# Matching Acid and Grease: A Nanobody on a Nucleoside Diphosphate Kinase Regulator

The site treated here poses a mixed chemical problem. Acidic side chains, which call for positive charge or hydrogen-bonding partners, sit close to exposed aromatic rings, methionines and a proline, which call for snug nonpolar contact. A binder has to answer both demands on one small surface.

The target is the regulator of nucleoside diphosphate kinase from Verrucomicrobiota, and the sequence shown may be one domain of it. The binder is a nanobody, a single antibody domain that reaches its target mainly through three loops, CDR1 to CDR3. No binding has been measured for anything here: structures and outcomes alike are computed.

Target sequence: MNTIQVTQNDYNTLMELLARNPGETNDEKTRQGALLSELLRADILPEAEIAPDVITLRRRARLVELESGDVLDYTLVLPQEADVSEGRISILAPLGTAMLGFRRGDVFEWTMPGGTMKLKVENVLRG

Starting nanobody: QVQLQESGGGLVQPGGSLRLSCAASGTSYLSYFMGWYRQAPGKERELVASITMSGRATYAESVEGRFTISRDNVKNTLYLQMNSLKPEDTAMYYCRDLIIDSWGQGTQVTVSS

Predicted complex (target, then binder):
Amino acid sequence: MNTIQVTQNDYNTLMELLARNPGETNDEKTRQGALLSELLRADILPEAEIAPDVITLRRRARLVELESGDVLDYTLVLPQEADVSEGRISILAPLGTAMLGFRRGDVFEWTMPGGTMKLKVENVLRG
Amino acid sequence: QVQLQESGGGLVQPGGSLRLSCAASGTSYLSYFMGWYRQAPGKERELVASITMSGRATYAESVEGRFTISRDNVKNTLYLQMNSLKPEDTAMYYCRDLIIDSWGQGTQVTVSS
């Protein structure tokens, strides 16, 4: 289980974002509560010390769904920057919160009402 | 920004068929994981069917064998073929992008004699 790694500025931004966006649905509240818990124990590091293979803000993650081989290739961004046609997903979106903090080579489960996916982090790149 | 738009709803007799469509406006593609949901009056939204980019589908037990979800990745359109419709299928039907948690506005399906 990998710890979230962020800069002090990104930490402050995410904490303010969560305070201003409390979630409307039970799923949103649960997701945002989990993110808050992970942020409270995050490693706050200078950008140069953040591991190059960890999924964090403004990094592009290439994920492979292990059962199908489908590729999901997204850059993690703040909600106001989201644009799915450009491959940018919000950190507050279901996949965004689920993948944060994982590193290249990690496999994690992502559960949605339609089932559970096993996703492997194949690569992480600066976005 | 991407908006999902459903179409194809309407009034149909029991035993009839409808085909719902969902397209993303402003851009040309659906995400890797899409679904159809429905909400009957006074009830919670429920998953009807979901589909991955490779075409792997899941279905609610209540619709299995009668409904077929599909996607056309060239046209970037999601479909729900609904056969053998029952009054219990009456609901507002929603397209959902499960990756980003984006919803369409919905299209009404009414099954009555």

Numbering runs sequentially along each chain, so it differs from standard antibody schemes. On the target, Glu65, Glu67 and Asp70 supply much of the acid, while Leu72, Tyr74, Trp110, Met112, Pro113 and Met117 supply much of the nonpolar surface. In the starting model, the binder's CDR1 lies along the strand around Leu72, CDR2 faces the acids, and CDR3 reaches Tyr74, Leu95 and Trp110. Each mutant below is made from the running best and compared with it.

## Tyr32Arg

Q: Tyr32 sits in CDR1 of the binder. What happens when its aromatic ring is replaced by a long, positively charged side chain?

A: Predicted affinity decreases, and the starting design remains the running best. Tyr32 hydrogen-bonds to the backbone of target Val71 and lies against Val71, Leu72 and Tyr74. The model finds no reliable placement for Arg32, so its new contacts cannot be read. Arginine's length and charge may simply suit this spot poorly.

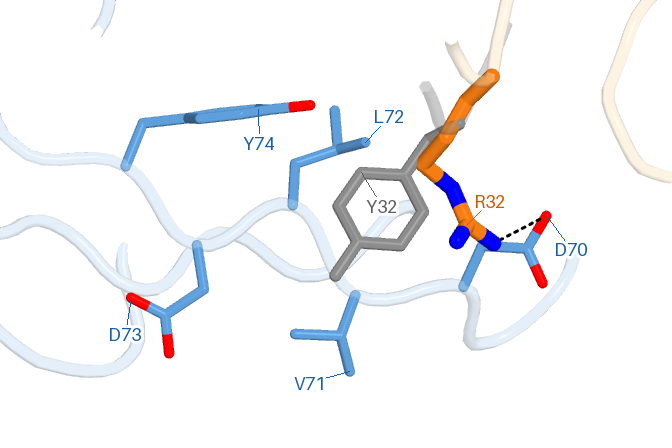
Tyr32Arg near target residues Asp70, Val71, Leu72 and Tyr74, with the old side chain gray, the new one orange and the target's residues blue. Throughout, dashed lines are the polar contacts of just the one model drawn; the description keeps to bonds found in a majority of the models.

## Tyr32Leu

Q: At the same CDR1 position, would a purely greasy side chain, Leu32, serve instead?

A: This mutation is predicted to impair binding severely, so the running best is unchanged. Leucine could in principle still touch Leu72 and Tyr74 on the target, but it has no polar group to replace tyrosine's hydrogen bond to Val71. That loss probably contributes, though the mutant's pose is too uncertain to confirm it.

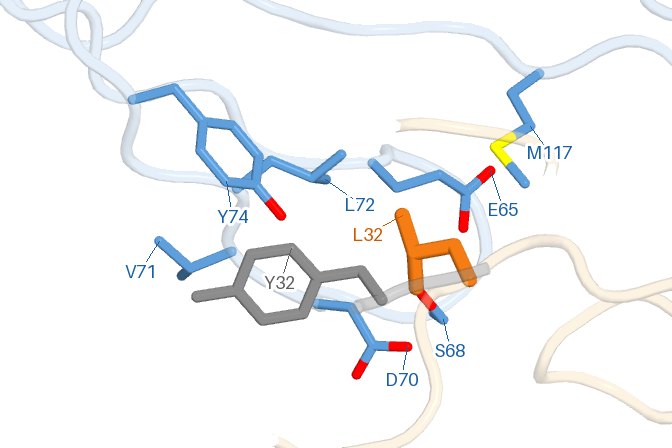
Tyr32Leu, shown with target residues including Asp70, Val71, Leu72, Tyr74 and Met117.

## Tyr32Asn

Q: Asparagine is smaller than tyrosine and has no ring, but it is polar. How does the Tyr32Asn mutant fare?

A: Predicted affinity stays about the same, and the running best is kept. Asn32 still hydrogen-bonds to the backbone of Val71 and touches Leu72. It also bonds to Tyr74 through both its side chain and its own backbone, while the binder's Thr52 gains a hydrogen bond to Asp70. The retained and added polar contacts may make up for the missing ring.

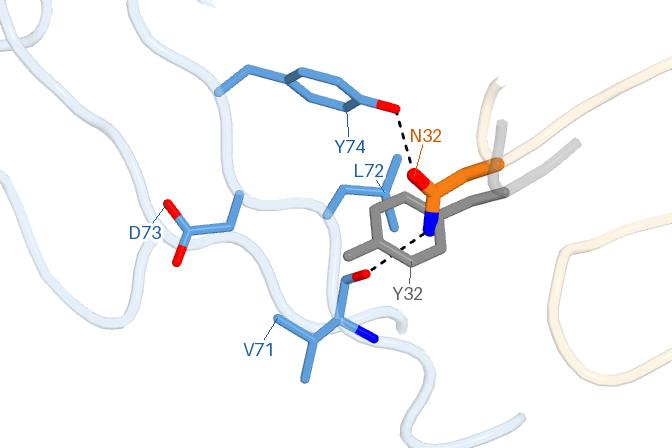
Tyr32Asn beside target residues Val71, Leu72, Asp73 and Tyr74.

## Ser31Lys

Q: Next door in CDR1, Ser31 is small and neutral. What does a lysine do here?

A: The mutation is predicted to diminish binding, and the running best stands. Ser31 makes only marginal contact with target Tyr74, so little is lost by removing it. Lys31 has no dependable modelled position, and the contacts do not explain the decline.

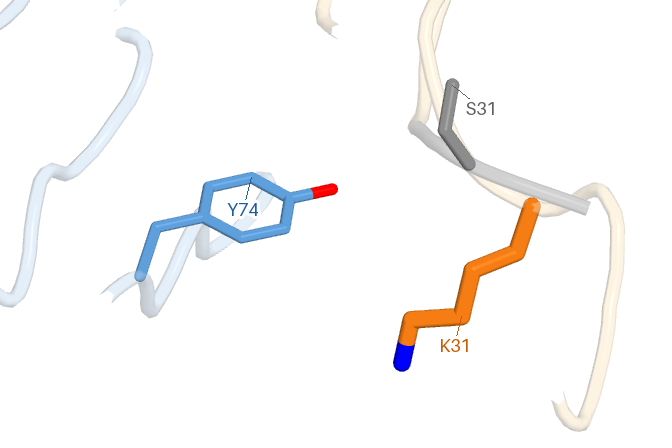
Ser31Lys near target Tyr74, with the variant laid onto the earlier design's pose.

## Arg56Tyr

Q: Arg56 lies in CDR2. Can an aromatic, uncharged tyrosine take over its role?

A: Predicted affinity decreases, so Arg56 stays in the running best. Arg56 forms salt bridges with Glu65 and Glu67 on the target and rests against Glu67. Tyrosine carries no positive charge to pair with these acids, which likely accounts for some of the loss. The pose of Tyr56 itself is not trustworthy.

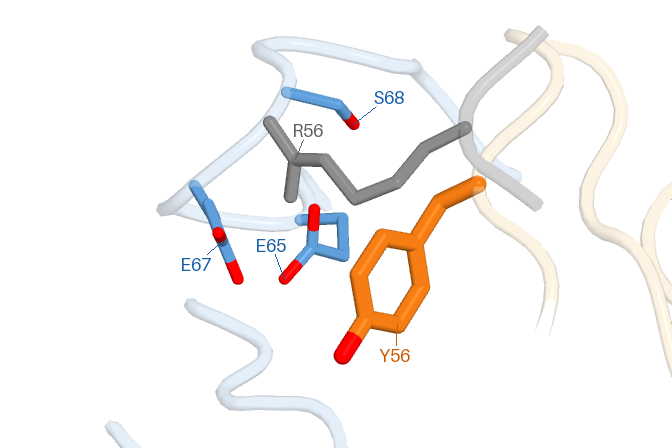
Arg56Tyr facing target residues Glu65, Glu67 and Ser68.

## Leu98Gln

Q: Leu98 is a nonpolar residue in CDR3. What follows if it becomes glutamine, similar in reach but polar and neutral?

A: This mutation is predicted to improve binding, and the Leu98Gln mutant becomes the running best. Gln98 keeps the contact with target Met112 that Leu98 had, and the binder's framework residue Tyr37 now touches Pro113. A neutral polar side chain seems able to hold this position without giving up its nonpolar neighbor, but the contacts alone do not fully account for the gain.

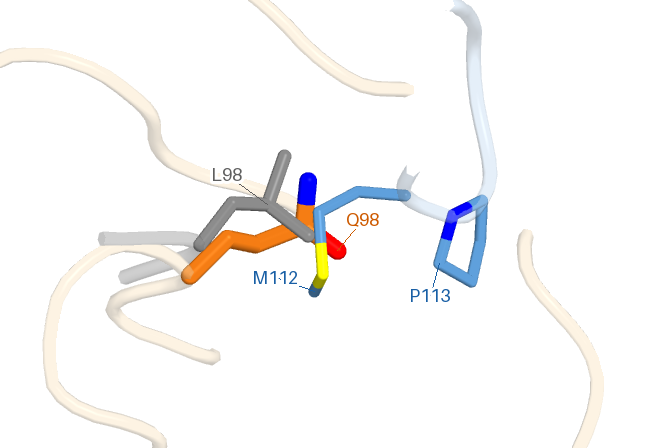
Leu98Gln with target residues Met112 and Pro113.

## Tyr29Ser

Q: Tyr29 is a large CDR1 side chain. How much is lost when it shrinks to serine?

A: Predicted affinity is essentially unchanged, and the running best, with Gln98, carries on. In that design Tyr29 touches target Ser85, whereas Ser29 makes no lasting contact with the target. The tyrosine's contact therefore appears to contribute little to the prediction.

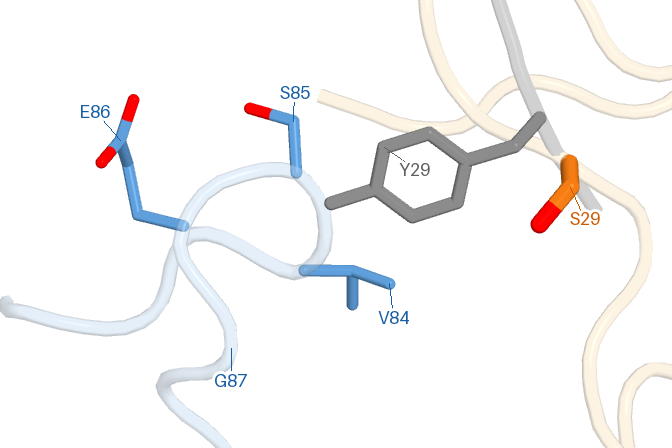
Tyr29Ser near target residues Val84, Ser85, Glu86 and Gly87.

## Gln98Lys

Q: Back in CDR3, Gln98 is polar but neutral. What if a positive charge is added with lysine?

A: Binding is predicted to be impaired by a wide margin, and Gln98 is retained. Gln98 rests against Met112 on the target; Lys98 has no pose that can be relied on. Since neutral leucine and glutamine are both better tolerated here, the charge is a plausible culprit, perhaps because the nonpolar surroundings offer it no partner.

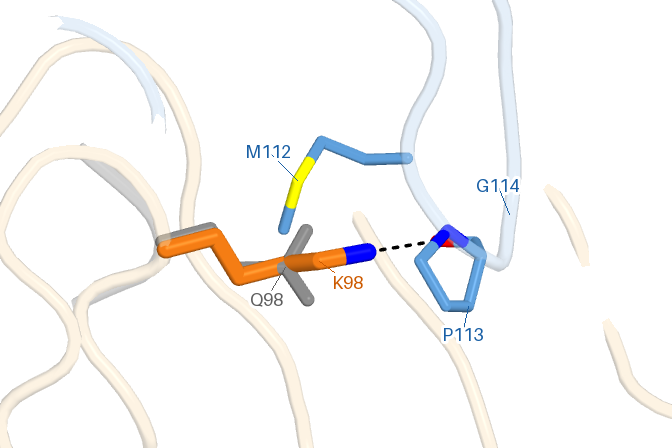
Gln98Lys beside target residues Met112, Pro113 and Gly114.

## Thr58Asn

Q: Thr58 is a small polar residue in CDR2. Does a somewhat larger amide side chain change anything?

A: The prediction barely moves, and the running best is not replaced. Thr58 lies against Gly114 of the target, and Asn58 does the same. Glycine has no side chain to engage, so the identity of its neighbor may matter little.

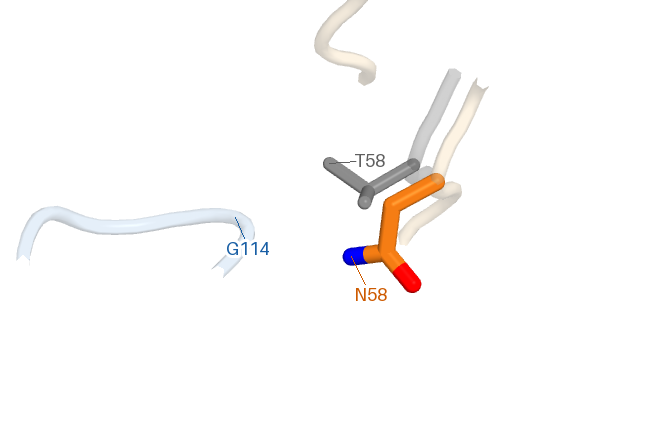
Thr58Asn at target Gly114.

## Tyr29Asp

Q: At CDR1 position 29, what is the effect of a negative charge in place of the tyrosine?

A: Predicted affinity remains level, so the running best keeps Tyr29. The touch on target Ser85 disappears and Asp29 finds no stable partner, while the binder's Tyr32 gains a hydrogen bond to Glu65. As the change is neutral overall, position 29 looks peripheral, even to a charged residue.

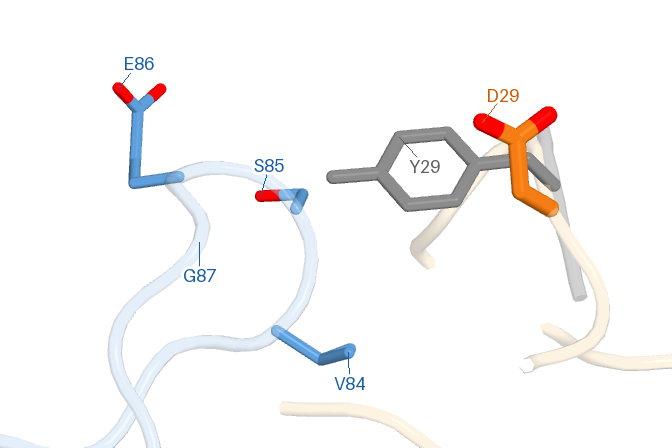
Tyr29Asp with target residues Val84, Ser85, Glu86 and Gly87.

## Ser54Val

Q: Ser54, in CDR2, carries a small hydroxyl group. Valine is nonpolar and a little bulkier. What does the swap do?

A: It is predicted to diminish binding, and Ser54 remains in the running best. Ser54 hydrogen-bonds to Asp70 on the target, while Val54 has only a glancing contact with that acid. Valine's side chain cannot form a hydrogen bond, which probably explains at least part of the loss.

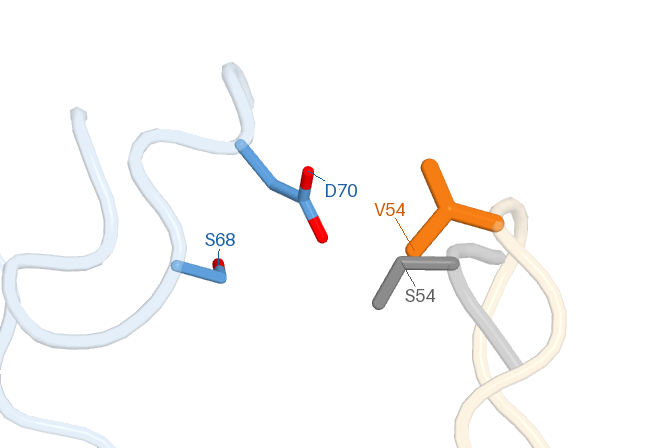
Ser54Val near target residues Ser68 and Asp70.

## Thr58Ser

Q: Thr58Ser removes one methyl group from CDR2 and keeps the hydroxyl. Is the difference felt?

A: Hardly: predicted affinity is about the same, and the running best continues with Thr58. Ser58 preserves the contact with target Gly114. So small a trim leaves the modelled interaction much as it was.

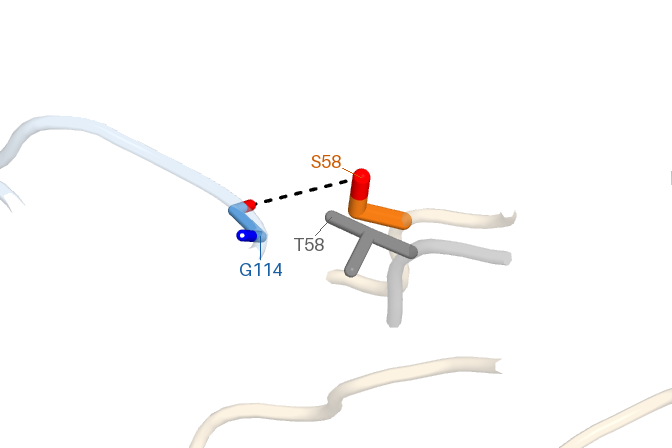
Thr58Ser beside target Gly114.

## Ser54Lys

Q: If CDR2 position 54 faces an acid, should a positively charged lysine do better than serine?

A: Predicted affinity decreases, and the running best is unchanged. Lys54 does lie against target Asp70 and forms a salt bridge with it, replacing serine's hydrogen bond. The contacts therefore do not explain the decline. One possibility is that the much larger side chain carries a cost that the new charge pair does not repay.

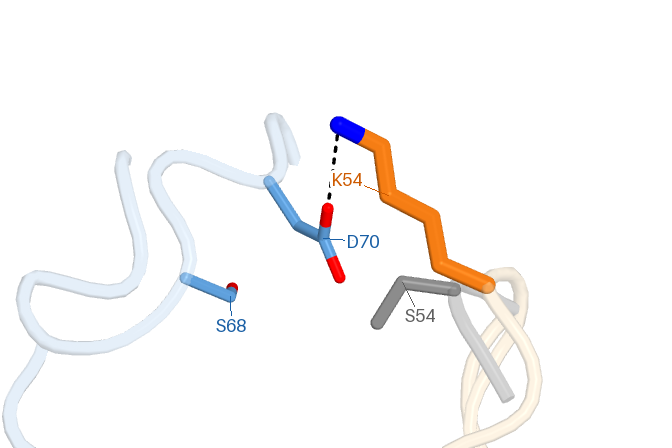
Ser54Lys facing target residues Ser68 and Asp70.

## Tyr29Gln

Q: What does a neutral, polar glutamine do at CDR1 position 29?

A: Binding is predicted to hold steady, with no change to the running best. Like serine and aspartate at this position, Gln29 gives up the contact with target Ser85 and settles on nothing else. The modest role of that contact is the likeliest reason.

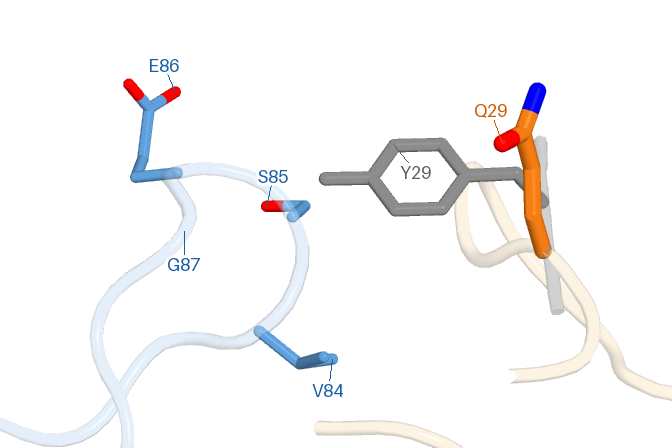
Tyr29Gln shown with target residues Val84, Ser85, Glu86 and Gly87.

## Tyr32Ile

Q: CDR1 position 32 now receives isoleucine, a branched nonpolar side chain. Can it stand in for the tyrosine?

A: The mutation is predicted to impair binding, so Tyr32 stays. In the running best, Tyr32 hydrogen-bonds to target Asp70 and touches Asp70, Leu72 and Met117. Ile32 still reaches Asp70 and Leu72 but loses the hydrogen bond and Met117. Elsewhere, the binder's Tyr29 lets go of Ser85 and Ser54 loses its hydrogen bond to Asp70. The missing polar group is a probable factor.

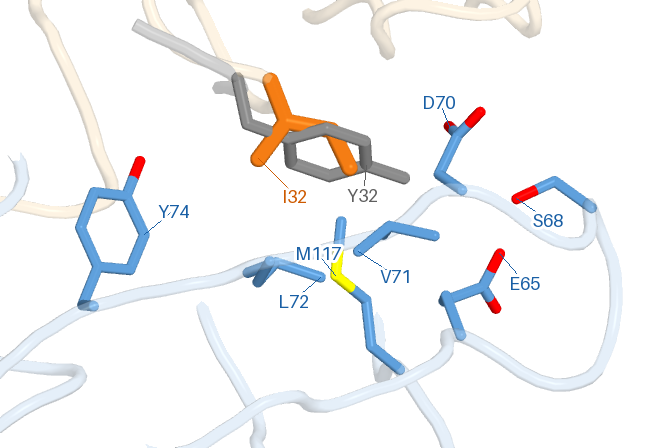
Tyr32Ile among target residues including Asp70, Leu72, Tyr74 and Met117.

## Ile99Thr

Q: Ile99 sits in CDR3 among nonpolar target residues. What happens when it is replaced by threonine, which is similar in shape but more polar?

A: Predicted affinity increases, and the mutant, now carrying both Gln98 and Thr99, becomes the running best. Thr99 still touches Tyr74, Leu95 and Trp110 on the target, and its backbone hydrogen-bonds with that of Leu95. Tyr32 also gains a backbone hydrogen bond to Tyr74, although Thr58 loses its touch on Gly114 and Gln98 its touch on Met112. Threonine may fit because it keeps a compact shape, but the mixed contacts do not settle the cause.

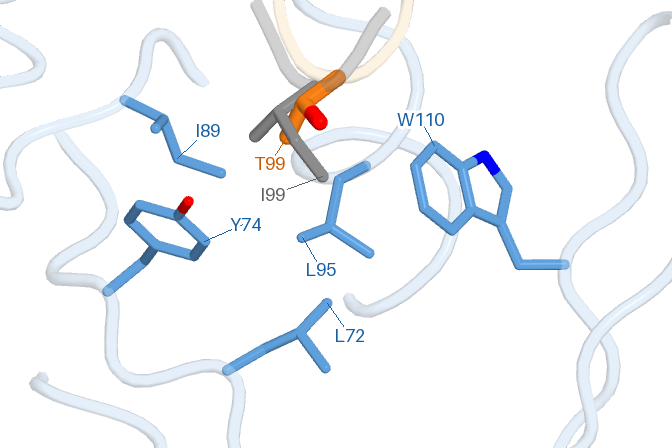
Ile99Thr with target residues Leu72, Tyr74, Ile89, Leu95 and Trp110.

## Phe33Tyr

Q: Phe33 is a CDR1 aromatic. Does adding a hydroxyl to its ring matter?

A: Predicted affinity shows no clear change, and the running best keeps Phe33. Both rings lie against Trp110, Met112 and Met117 of the target, though Tyr33 drops the contact with Gly114. Elsewhere, Gln98 regains Met112 but loses its hydrogen bond to the backbone of Pro113, and Arg56 loses its salt bridge with Glu67. The preserved aromatic contact probably keeps the result level.

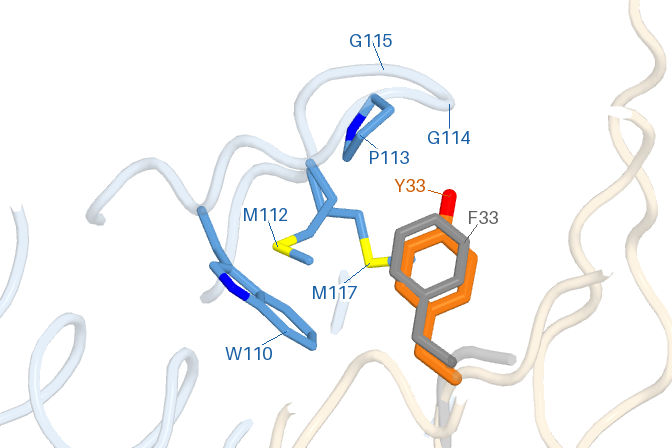
Phe33Tyr near target residues Trp110, Met112, Pro113, Gly114 and Met117.

## The final design

The best design overall differs from the start by two mutations, Leu98Gln and Ile99Thr. Together they are predicted to boost binding by a large margin, and the model of the interface is moderately confident.

Final nanobody: QVQLQESGGGLVQPGGSLRLSCAASGTSYLSYFMGWYRQAPGKERELVASITMSGRATYAESVEGRFTISRDNVKNTLYLQMNSLKPEDTAMYYCRDQTIDSWGQGTQVTVSS

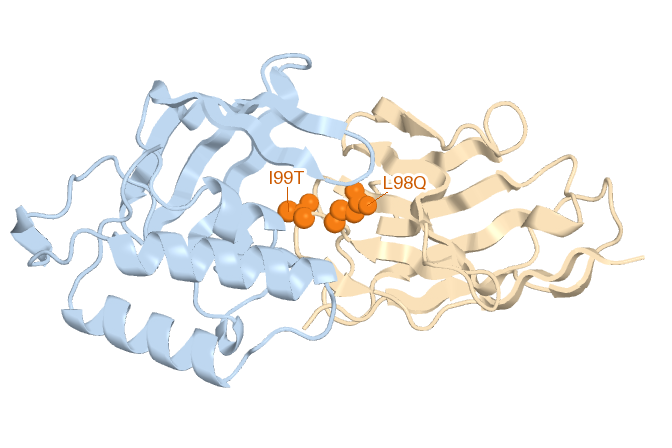
The whole final complex, with the target pale blue, the binder pale orange and the side chains that differ from the start as orange spheres.

## What this target wants from a binder

The predictions favor a binder that meets acid with polarity and nonpolar surface with compact contact.

In CDR1, position 32 favors a side chain that can hydrogen-bond near Asp70 to Tyr74. Tyrosine and asparagine rank about equally, while leucine, isoleucine and arginine are best avoided. Position 33 favors an aromatic ring against Trp110, Met112 and Met117; only phenylalanine and tyrosine are compared. Position 29 is permissive, and lysine at 31 is disfavored for unclear reasons.

In CDR2, position 54 favors small, polar serine beside Asp70, over both valine and lysine. Arginine at 56 suits Glu65 and Glu67, and the uncharged tyrosine does worse. Position 58 tolerates threonine, serine and asparagine alike beside Gly114.

In CDR3, position 98 favors neutral, polar glutamine over leucine, and lysine is strongly disfavored. At position 99, threonine is favored over isoleucine beside Tyr74, Leu95 and Trp110.

A broader caution also follows. Adding a positive charge is not a general answer to this acidic site: it is predicted to hurt at positions 31, 32, 54 and 98, even where a salt bridge forms.